Client: The target is 5-hydroxyisourate hydrolase from Deinococcus radiodurans. The site is a surface made mostly of beta strands and adjoining loops, and the binder is a nanobody.

Target sequence: MSGHPGLTTHVLDTARGKPAAGVRVQLCRVTGDTRTPVTEAVTNSDGRTDAPLIERGSLKQGTYELTFHVADYFKGFVAAADPPFLDVVTLRFTVGDTSGHYHVPLVMTPWSYSTYRGS

Starting nanobody: EVQLLESGGGLVQPGGSLRLSCAASGFTISSYLMSWVRQAPGKGPEWVSGIWAGGGVTYYADSVQGRFTISRDNSKNTLYLQMNSLRAEDTAVYYCARATQVRKTDDGFKGTYDSRGQGTLVTVSS

Backbone model:
Amino acid sequence: MSGHPGLTTHVLDTARGKPAAGVRVQLCRVTGDTRTPVTEAVTNSDGRTDAPLIERGSLKQGTYELTFHVADYFKGFVAAADPPFLDVVTLRFTVGDTSGHYHVPLVMTPWSYSTYRGS
Amino acid sequence: EVQLLESGGGLVQPGGSLRLSCAASGFTISSYLMSWVRQAPGKGPEWVSGIWAGGGVTYYADSVQGRFTISRDNSKNTLYLQMNSLRAEDTAVYYCARATQVRKTDDGFKGTYDSRGQGTLVTVSS
């Protein structure tokens, strides 16, 4: 197995009770007003990315934004609004201790979302 | 059927410029993370530049930052790489690739690709 994960995500579609495959996610590091790209990925059939968003050896202290393209995922779903209520969801969080694993999932419906720090 | 066709390579002197093109078919280029990857003789592939799906955020390997510019023309479904201030070490076959993930590592960026073209040769020689 390649390296230990430093930062990962998992996307769950709780409107339909399944992992959310095909969600585009984009990660950047934030310094002041500047956003530096770190990772872009599309979730697989398990609602995860095929590799960690950041491997542990590459994880740096700082502020990050992880953006999920929720509206694109729910396009055509009968319970979704037109225009969609949630367009993109951006989670802004801080990494302090780089020796650990940060798991930052998204649990979502067309109308709501939640996140938490896992491990 | 996904197809990527690179063009625009050739022989150029150090300090010169080239523009590479990649015509895509079978998918909408703006809906995917697109990359340029190069492979010099006797070396492994090196990620050069990428452009995010949708909003078009661009990013570059340190070795080409400030000299190369990635762009796309959605009306022509075409990806470009403008290469300026070319150096001998830029000599390589350049590939257009559709990525499922590109992530920063200690050694630069590493990509996972589901499609790539056959490449176009760029030779920089004095």
């Amino acid at each position: 197995m390649s390296g230990h994960p430093g930062l990962t995500t998992h996307v769950l579609d709780t409107a339909r009770g399944k992992p959310a495959a095909g969600v585009r996610v984009q990660l950047c590091r934030v310094t002041g007003d500047t956003r530096t790209p770190v990772t872009e990925a599309v979730t697989n059939s398990d609602g995860r990315t095929d590799a960690p968003l950041i491997e542990r050896g590459s994880l740096k202290q700082g502020t990050y934004e992880l953006t999920f393209h929720v509206a694109d995922y729910f396009k055509g779903f009968v319970a979704a609004a037109d225009p969609p209520f949630l367009d993109v969801v951006t989670l802004r969080f801080t990494v302090g201790d780089t020796s650990g694993h940060y798991h930052v999932p998204l649990v979502m419906t067309p109308w709501s979302y939640s996140t938490y720090r896992g491990s | 059927e996904v197809q990527l066709l690179e063009s625009g390579g050739g022989l150029v002197q150090p300090g010169g410029s080239l523009r590479l093109s990649c015509a895509a078919s079978g998918f909408t280029i703006s809906s995917y993370l697109m990359s340029w990857v190069r492979q010099a003789p006797g070396k492994g592939p090196e990620w050069v530049s990428g452009i995010w799906a949708g909003g078009g955020v661009t990013y570059y390997a340190d070795s080409v930052q400030g000299r190369f510019t990635i762009s796309r023309d959605n009306s022509k479904n075409t990806l470009y790489l403008q290469m300026n201030s070319l150096r001998a070490e830029d000599t390589a076959v350049y590939y257009c690739a559709r990525a499922t993930q590109v992530r920063k590592t200690d050694d630069g960026f590493k990509g996972t690709y589901d499609s790539r073209g056959q490449g176009t040769l760029v030779t920089v020689s004095s």

Consultant: All structures and outcomes here are computed predictions, not measurements. Numbering runs sequentially along each chain, with no antibody scheme. Every replacement is in the binder, and each variant is made from and compared with the parent, the best design so far.

Client: If we introduce G54->Y in CDR2, should we expect the binder to improve?

Consultant: Yes, improvement is expected, and this becomes the parent. The starting design cannot be placed reliably on the target, whereas the variant settles with Y54 against target R24 and H69. Adding a side chain plausibly supplies contact surface and restrains the loop.

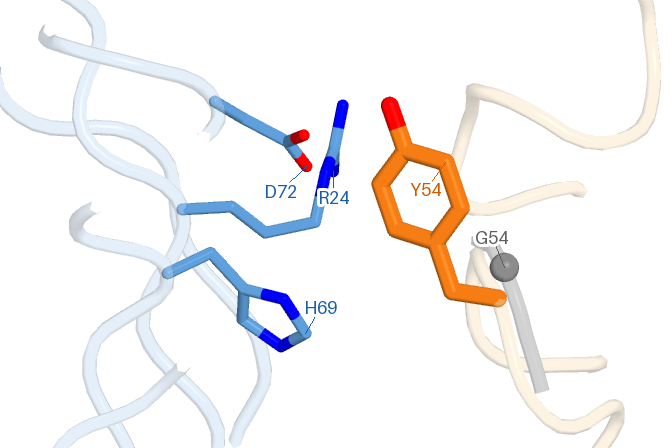
G54->Y, with the old residue in gray, the new side chain in orange, and target R24, H69 and D72 in blue. In every panel, a dashed line is a polar contact in that particular model; the text follows the consensus of the predictions, so the two can differ.

Client: Does W52->L + Y54->F + T100->S retain, exceed or fall short of the parent's binding?

Consultant: It is predicted to retain it, so the parent stays. In CDR2, W52 touches target Q26, L27, P37 and E40, while leucine keeps only E40. F54 still meets target R24 and H69 and adds D72, and S100 in CDR3 gains a hydrogen bond to target D50. Losses and gains may cancel.

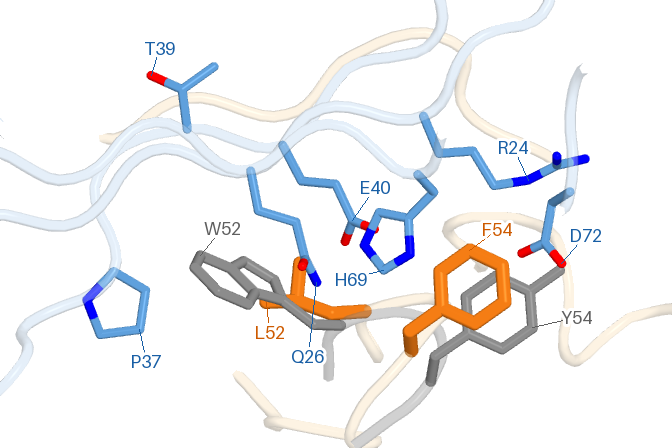
Y54->F and W52->L with target R24, Q26, P37, E40, H69 and D72.

Client: Would V102->K in CDR3 disrupt binding?

Consultant: Probably, according to the prediction, so valine stays. V102 pairs backbone to backbone with target E40, as neighboring beta strands do, but the lysine variant has no dependable placement. Branched valine may support that extended shape better than a long, charged side chain.

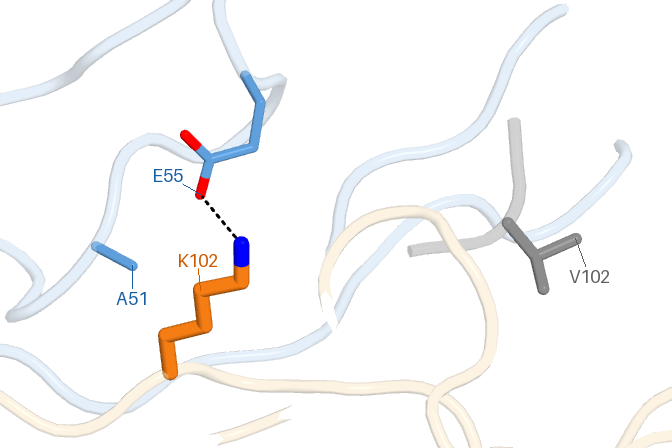
V102->K, with the old binder laid onto the new pose, beside target A51 and E55.

Client: I'm deciding whether to order Y54->N. Does it bind better or worse than the parent?

Consultant: Neither; predicted binding is about the same, and tyrosine stays. Asparagine gives up target R24 but still touches H69, and it hydrogen-bonds to target Q26 and H69. Polar contacts seem able to stand in for the ring.

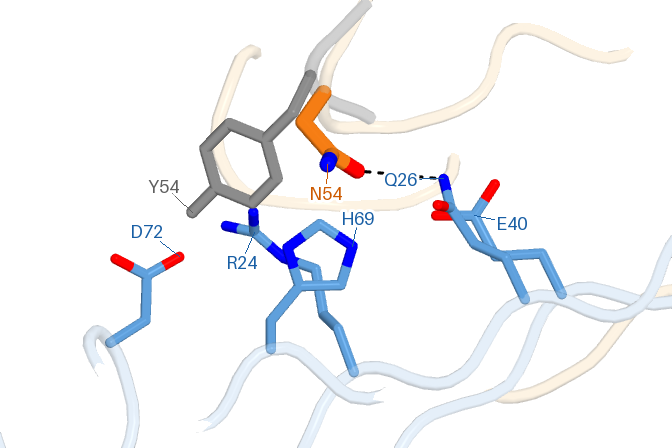
Y54->N among target R24, Q26, E40, H69 and D72.

Client: Should we expect an improvement from Q101->Y in CDR3?

Consultant: No, expect a steep decline. Q101 lies against target T39, A41 and A51 and hydrogen-bonds to the backbone of A51 and P52. With tyrosine, no convincing complex emerges. A bulky ring probably cannot reproduce the fit and bonding of the slender amide.

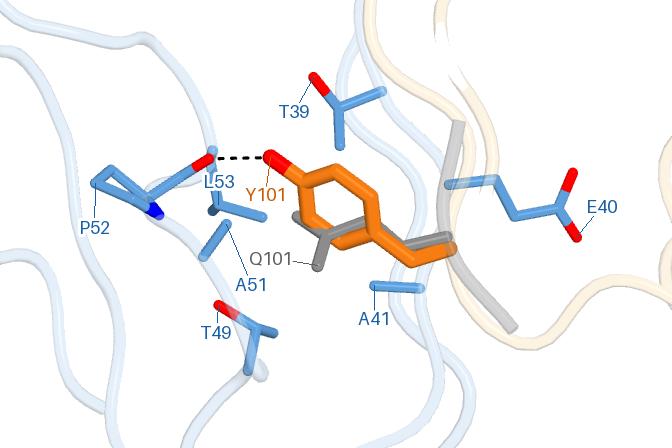
Q101->Y with target T39, A41, A51 and P52.

Client: Does D106->T in CDR3 match, exceed or fall short of the parent?

Consultant: It matches it in predicted binding and is not carried forward. Aspartate hydrogen-bonds to target S58; threonine touches that residue and bonds to it through its own backbone. The negative charge appears dispensable.

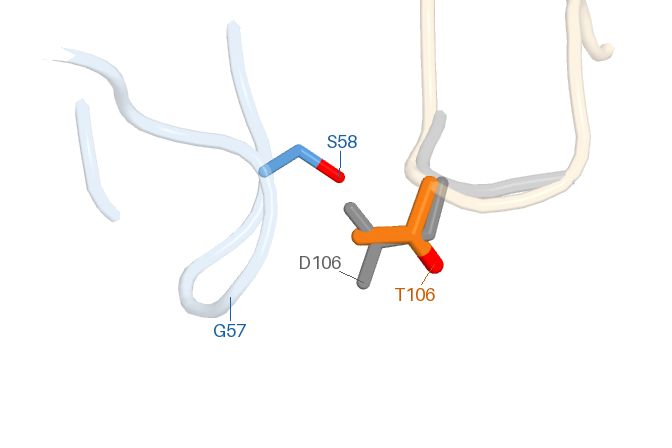
D106->T beside target G57 and S58.

Client: Would W52->H + Q101->M + R103->F disrupt binding?

Consultant: Yes, predicted binding is severely disrupted. The variant has no reliable docking position. It gives up the broad W52 ring, the Q101 amide, and the charge that lets R103 in CDR3 form a salt bridge with target E55. Glutamine's loss is a reasonable suspect, given Q101->Y, but the three effects cannot be separated.

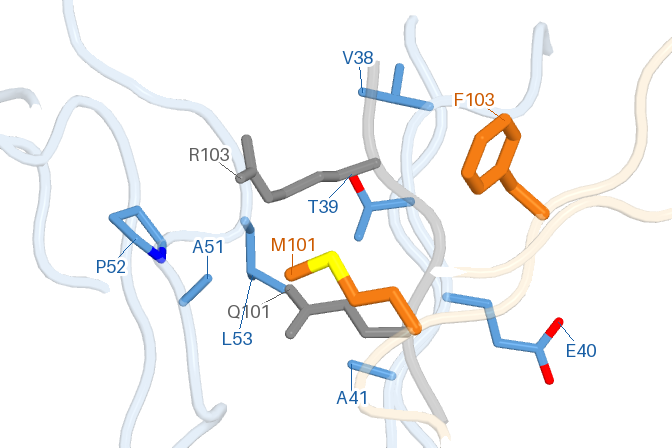
Q101->M and R103->F with target V38, T39, A41, A51 and P52.

Client: If I order S31->D + L33->A + K104->V, do I get better or worse binding?

Consultant: Far better, by prediction, and this becomes the parent. In CDR1, D31 keeps serine's backbone hydrogen bond to target R24 and adds a salt bridge to it, while A33 only grazes target E40, which leucine rests against. In CDR3, V104 preserves lysine's backbone pairing with target V38.

The backbone of binder Y54 also gains a bond to target E40. Charge pairing, extra room and valine's preference for strands could all help, but no single replacement can take the credit.

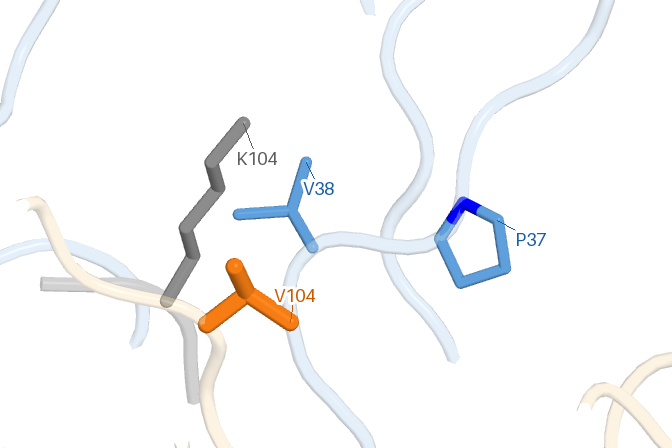
K104->V beside target P37 and V38.

Client: If we now introduce W52->L alone, should the binder improve?

Consultant: Yes, improvement is expected, and L52 joins the parent. Tryptophan spans target P37, V38, T39 and E40; leucine touches just P37 and E40. The reduced contact does not explain the gain. The earlier variant containing this replacement has a different parent and companion changes, which may mask its effect.

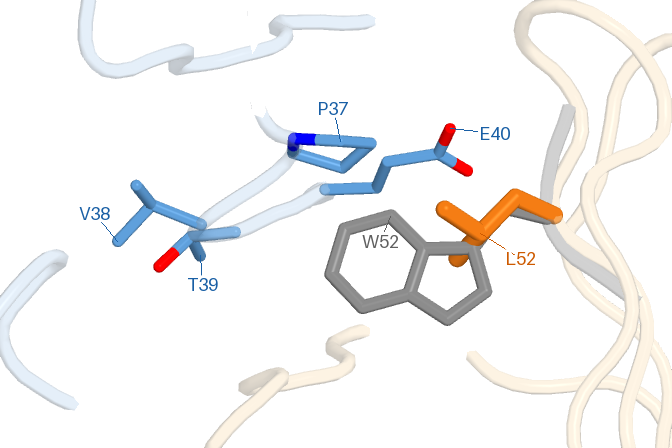
W52->L along target P37, V38, T39 and E40.

Client: Does Y54->W retain, exceed or fall short of that parent's binding?

Consultant: It falls short in the prediction. Y54 now rests against target Q26. Tryptophan also reaches target C28, R35 and P37 and keeps the backbone bond to E40. The larger ring may fit awkwardly, though the contacts show no clear cause. Touching more residues need not make a better design.

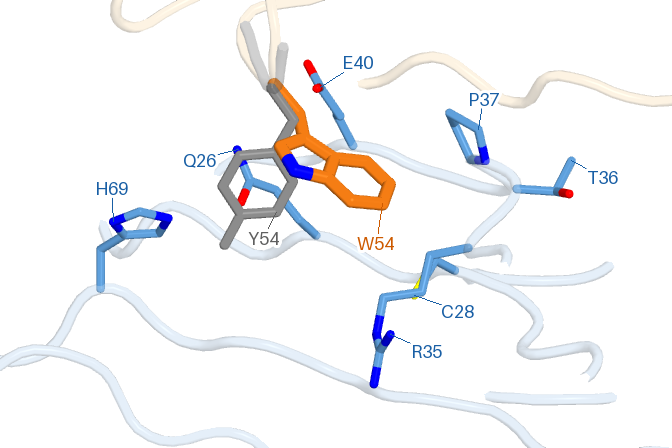
Y54->W with target Q26, C28, R35, P37 and E40.

Client: Would V104->F disrupt binding?

Consultant: Yes, a large loss is predicted. Phenylalanine keeps valine's backbone pairing with target V38 and adds contact with P37 and V38. Elsewhere, binder D31 loses its backbone bond to target R24, while binder Y54 picks up that arginine. Accommodating the ring may shift the binder unfavorably.

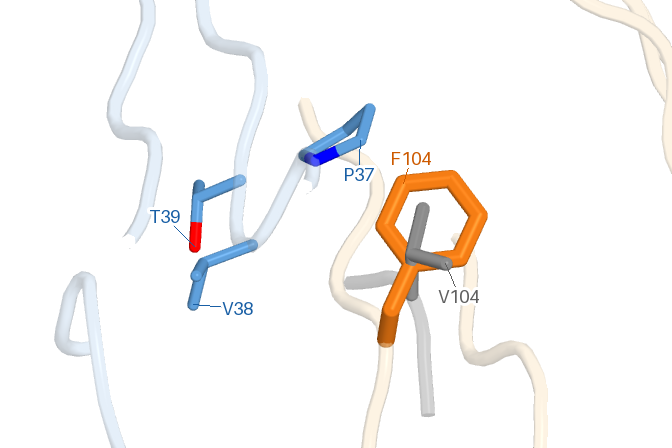
V104->F beside target P37, V38 and T39.

Client: I'm considering ordering T100->K. Is it better or worse than the parent?

Consultant: Better; predicted binding improves, and K100 is carried forward. Lysine keeps threonine's backbone pairing with target V42, lies along that valine and forms a salt bridge with target D50. Its reach and charge seem to suit this spot, even though binder R103 loses its salt bridge to target E55.

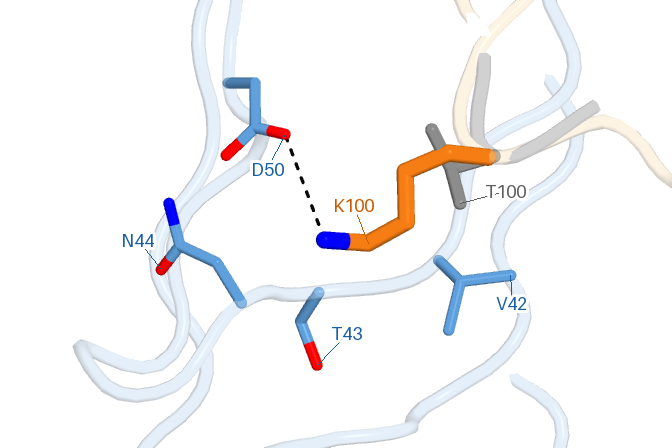
T100->K with target V42, T43, N44 and D50.

Client: Should we expect Y54->R + A99->V + V102->I to improve things?

Consultant: No, expect no meaningful change, so the parent stands. R54 trades tyrosine's contacts with target C28 and P37 for Q26 and sits near the similarly positive target R35. In CDR3, position 99 remains marginal to the interface, while I102 keeps the backbone pairing with target E40 and adds contact there. Small opposing effects could be hidden.

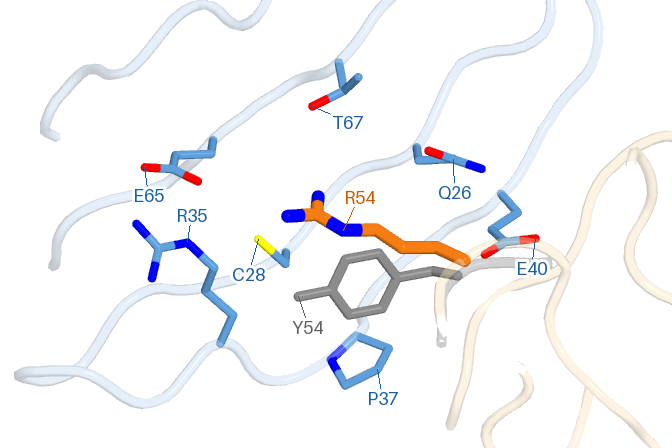
Y54->R among target Q26, C28, R35, P37 and E40.

Client: Does L52->Y keep, surpass or fall below the parent's binding?

Consultant: It is predicted to keep it, and leucine stays. Both side chains contact target P37 and E40, and tyrosine adds a hydrogen bond to the backbone of target V38. That bond may only repay the cost of taking the hydroxyl out of water.

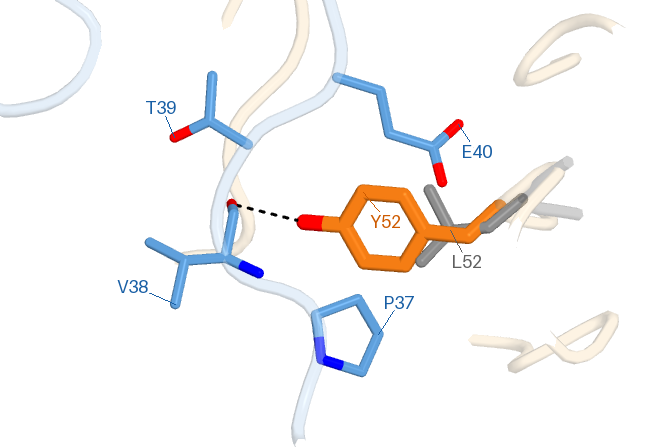
L52->Y along target P37, V38, T39 and E40.

Client: Would Y32->W in CDR1 disrupt binding?

Consultant: Predicted binding probably weakens, so tyrosine stays. Y32 touches both target R24 and V42, whereas tryptophan keeps only V42. Binder Q101 also loses a bond to the backbone of target D50. Tyrosine may be the better size for this space.

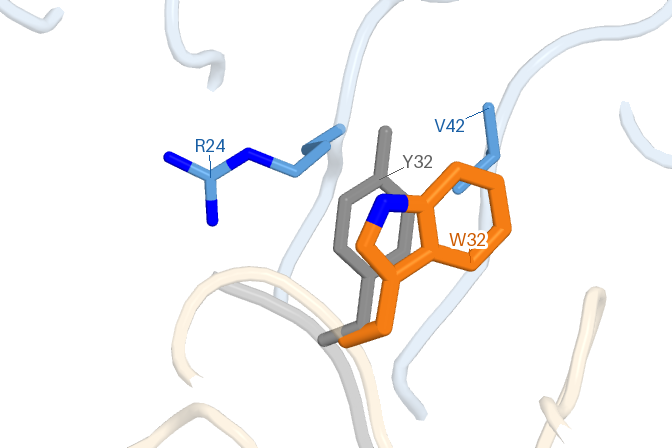
Y32->W with target R24 and V42.

Client: Before I order V104->W, does it bind better or worse?

Consultant: Worse; modelled binding drops. The backbone pairing with target V38 survives, but the contact that valine makes with target P37 in this parent disappears. Binder Q101 also loses its bond to the backbone of target P52. As with phenylalanine, a large ring here seems to disturb contacts elsewhere.

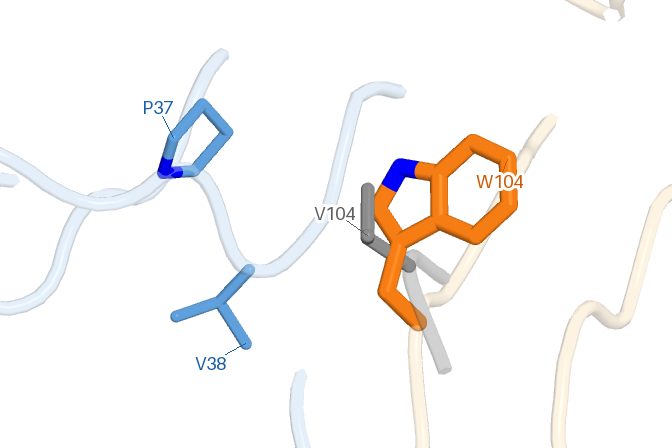
V104->W beside target P37 and V38.

Client: If we introduce Y54->L, should we expect a gain?

Consultant: No, expect about the same binding, with the parent unchanged. Leucine touches target Q26 in place of C28 and P37 and keeps the backbone bond to E40. Binder R103 regains its salt bridge with target E55. Again, position 54 appears not to need a ring.

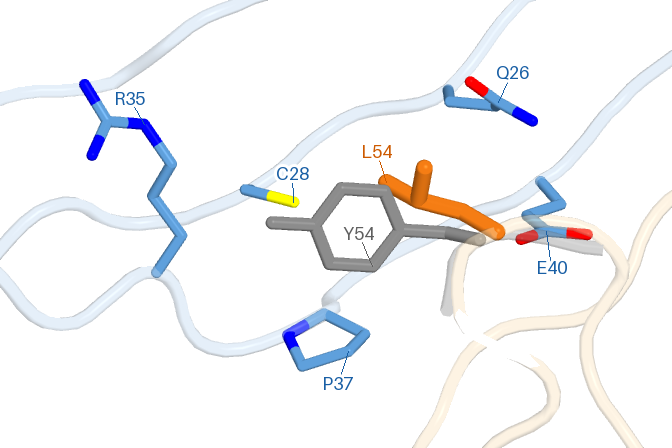
Y54->L with target Q26, C28, R35, P37 and E40.

Client: Would V102->R disrupt binding?

Consultant: Yes, predicted binding falls sharply. The backbone pairing with target E40 persists, and although binder K100 loses its side-chain contact with target V42, the contacts hardly explain so large a drop. Taken with lysine and isoleucine, this suggests that position 102 prefers a branched hydrophobic residue to a long, positive one.

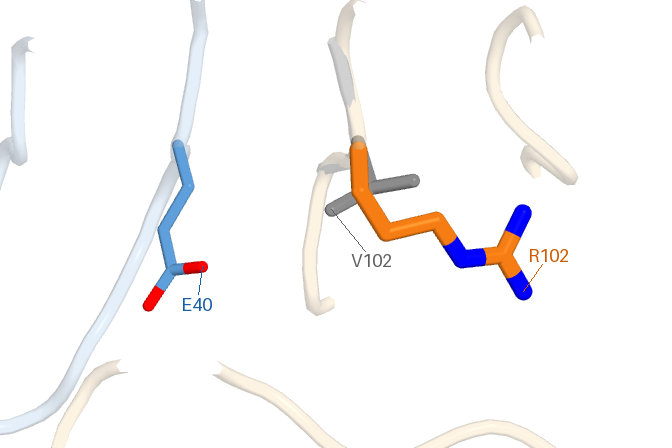
V102->R beside target E40.

Client: Which design is best overall?

Consultant: The one carrying S31->D + L33->A + W52->L + G54->Y + T100->K + K104->V. It is predicted to bind far better than the start, and its interface is modelled with confidence.

Final sequence: EVQLLESGGGLVQPGGSLRLSCAASGFTISDYAMSWVRQAPGKGPEWVSGILAYGGVTYYADSVQGRFTISRDNSKNTLYLQMNSLRAEDTAVYYCARAKQVRVTDDGFKGTYDSRGQGTLVTVSS

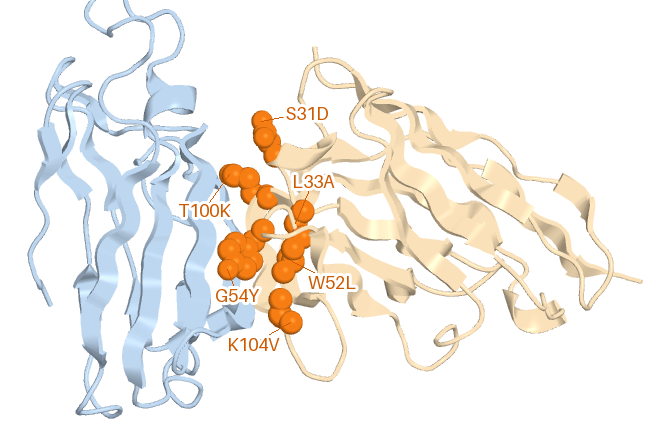
The whole final complex, with the target pale blue, the binder pale orange, and side chains that differ from the start as orange spheres.

Client: So what does this target want from a binder?

Consultant: The predictions favor a CDR3 that runs alongside a target strand, with binder positions 100, 102 and 104 pairing through their backbones with target V42, E40 and V38. They favor lysine at 100 to reach target D50, glutamine at 101 to bond to the target backbone from D50 to P52, and compact, branched side chains such as valine at 102 and 104.

In CDR1, tyrosine at 32 is probably preferable to tryptophan for spanning target R24 and V42. Aspartate at 31 pairs with target R24 despite the nearby negative target D72, though its benefit is seen only together with binder A33 and V104.

In CDR2, the backbones of 53 and 54 bond to target E40, and leucine or tyrosine at 52 covers target P37 and E40. Position 54 does better with tyrosine than glycine, but accepts side chains as different as asparagine and leucine.

The predictions argue against tryptophan at 52 or 54, tyrosine at 101, long positive side chains at 102 and large rings at 104. Added bulk is a poor trade when it unsettles the contacts already in place.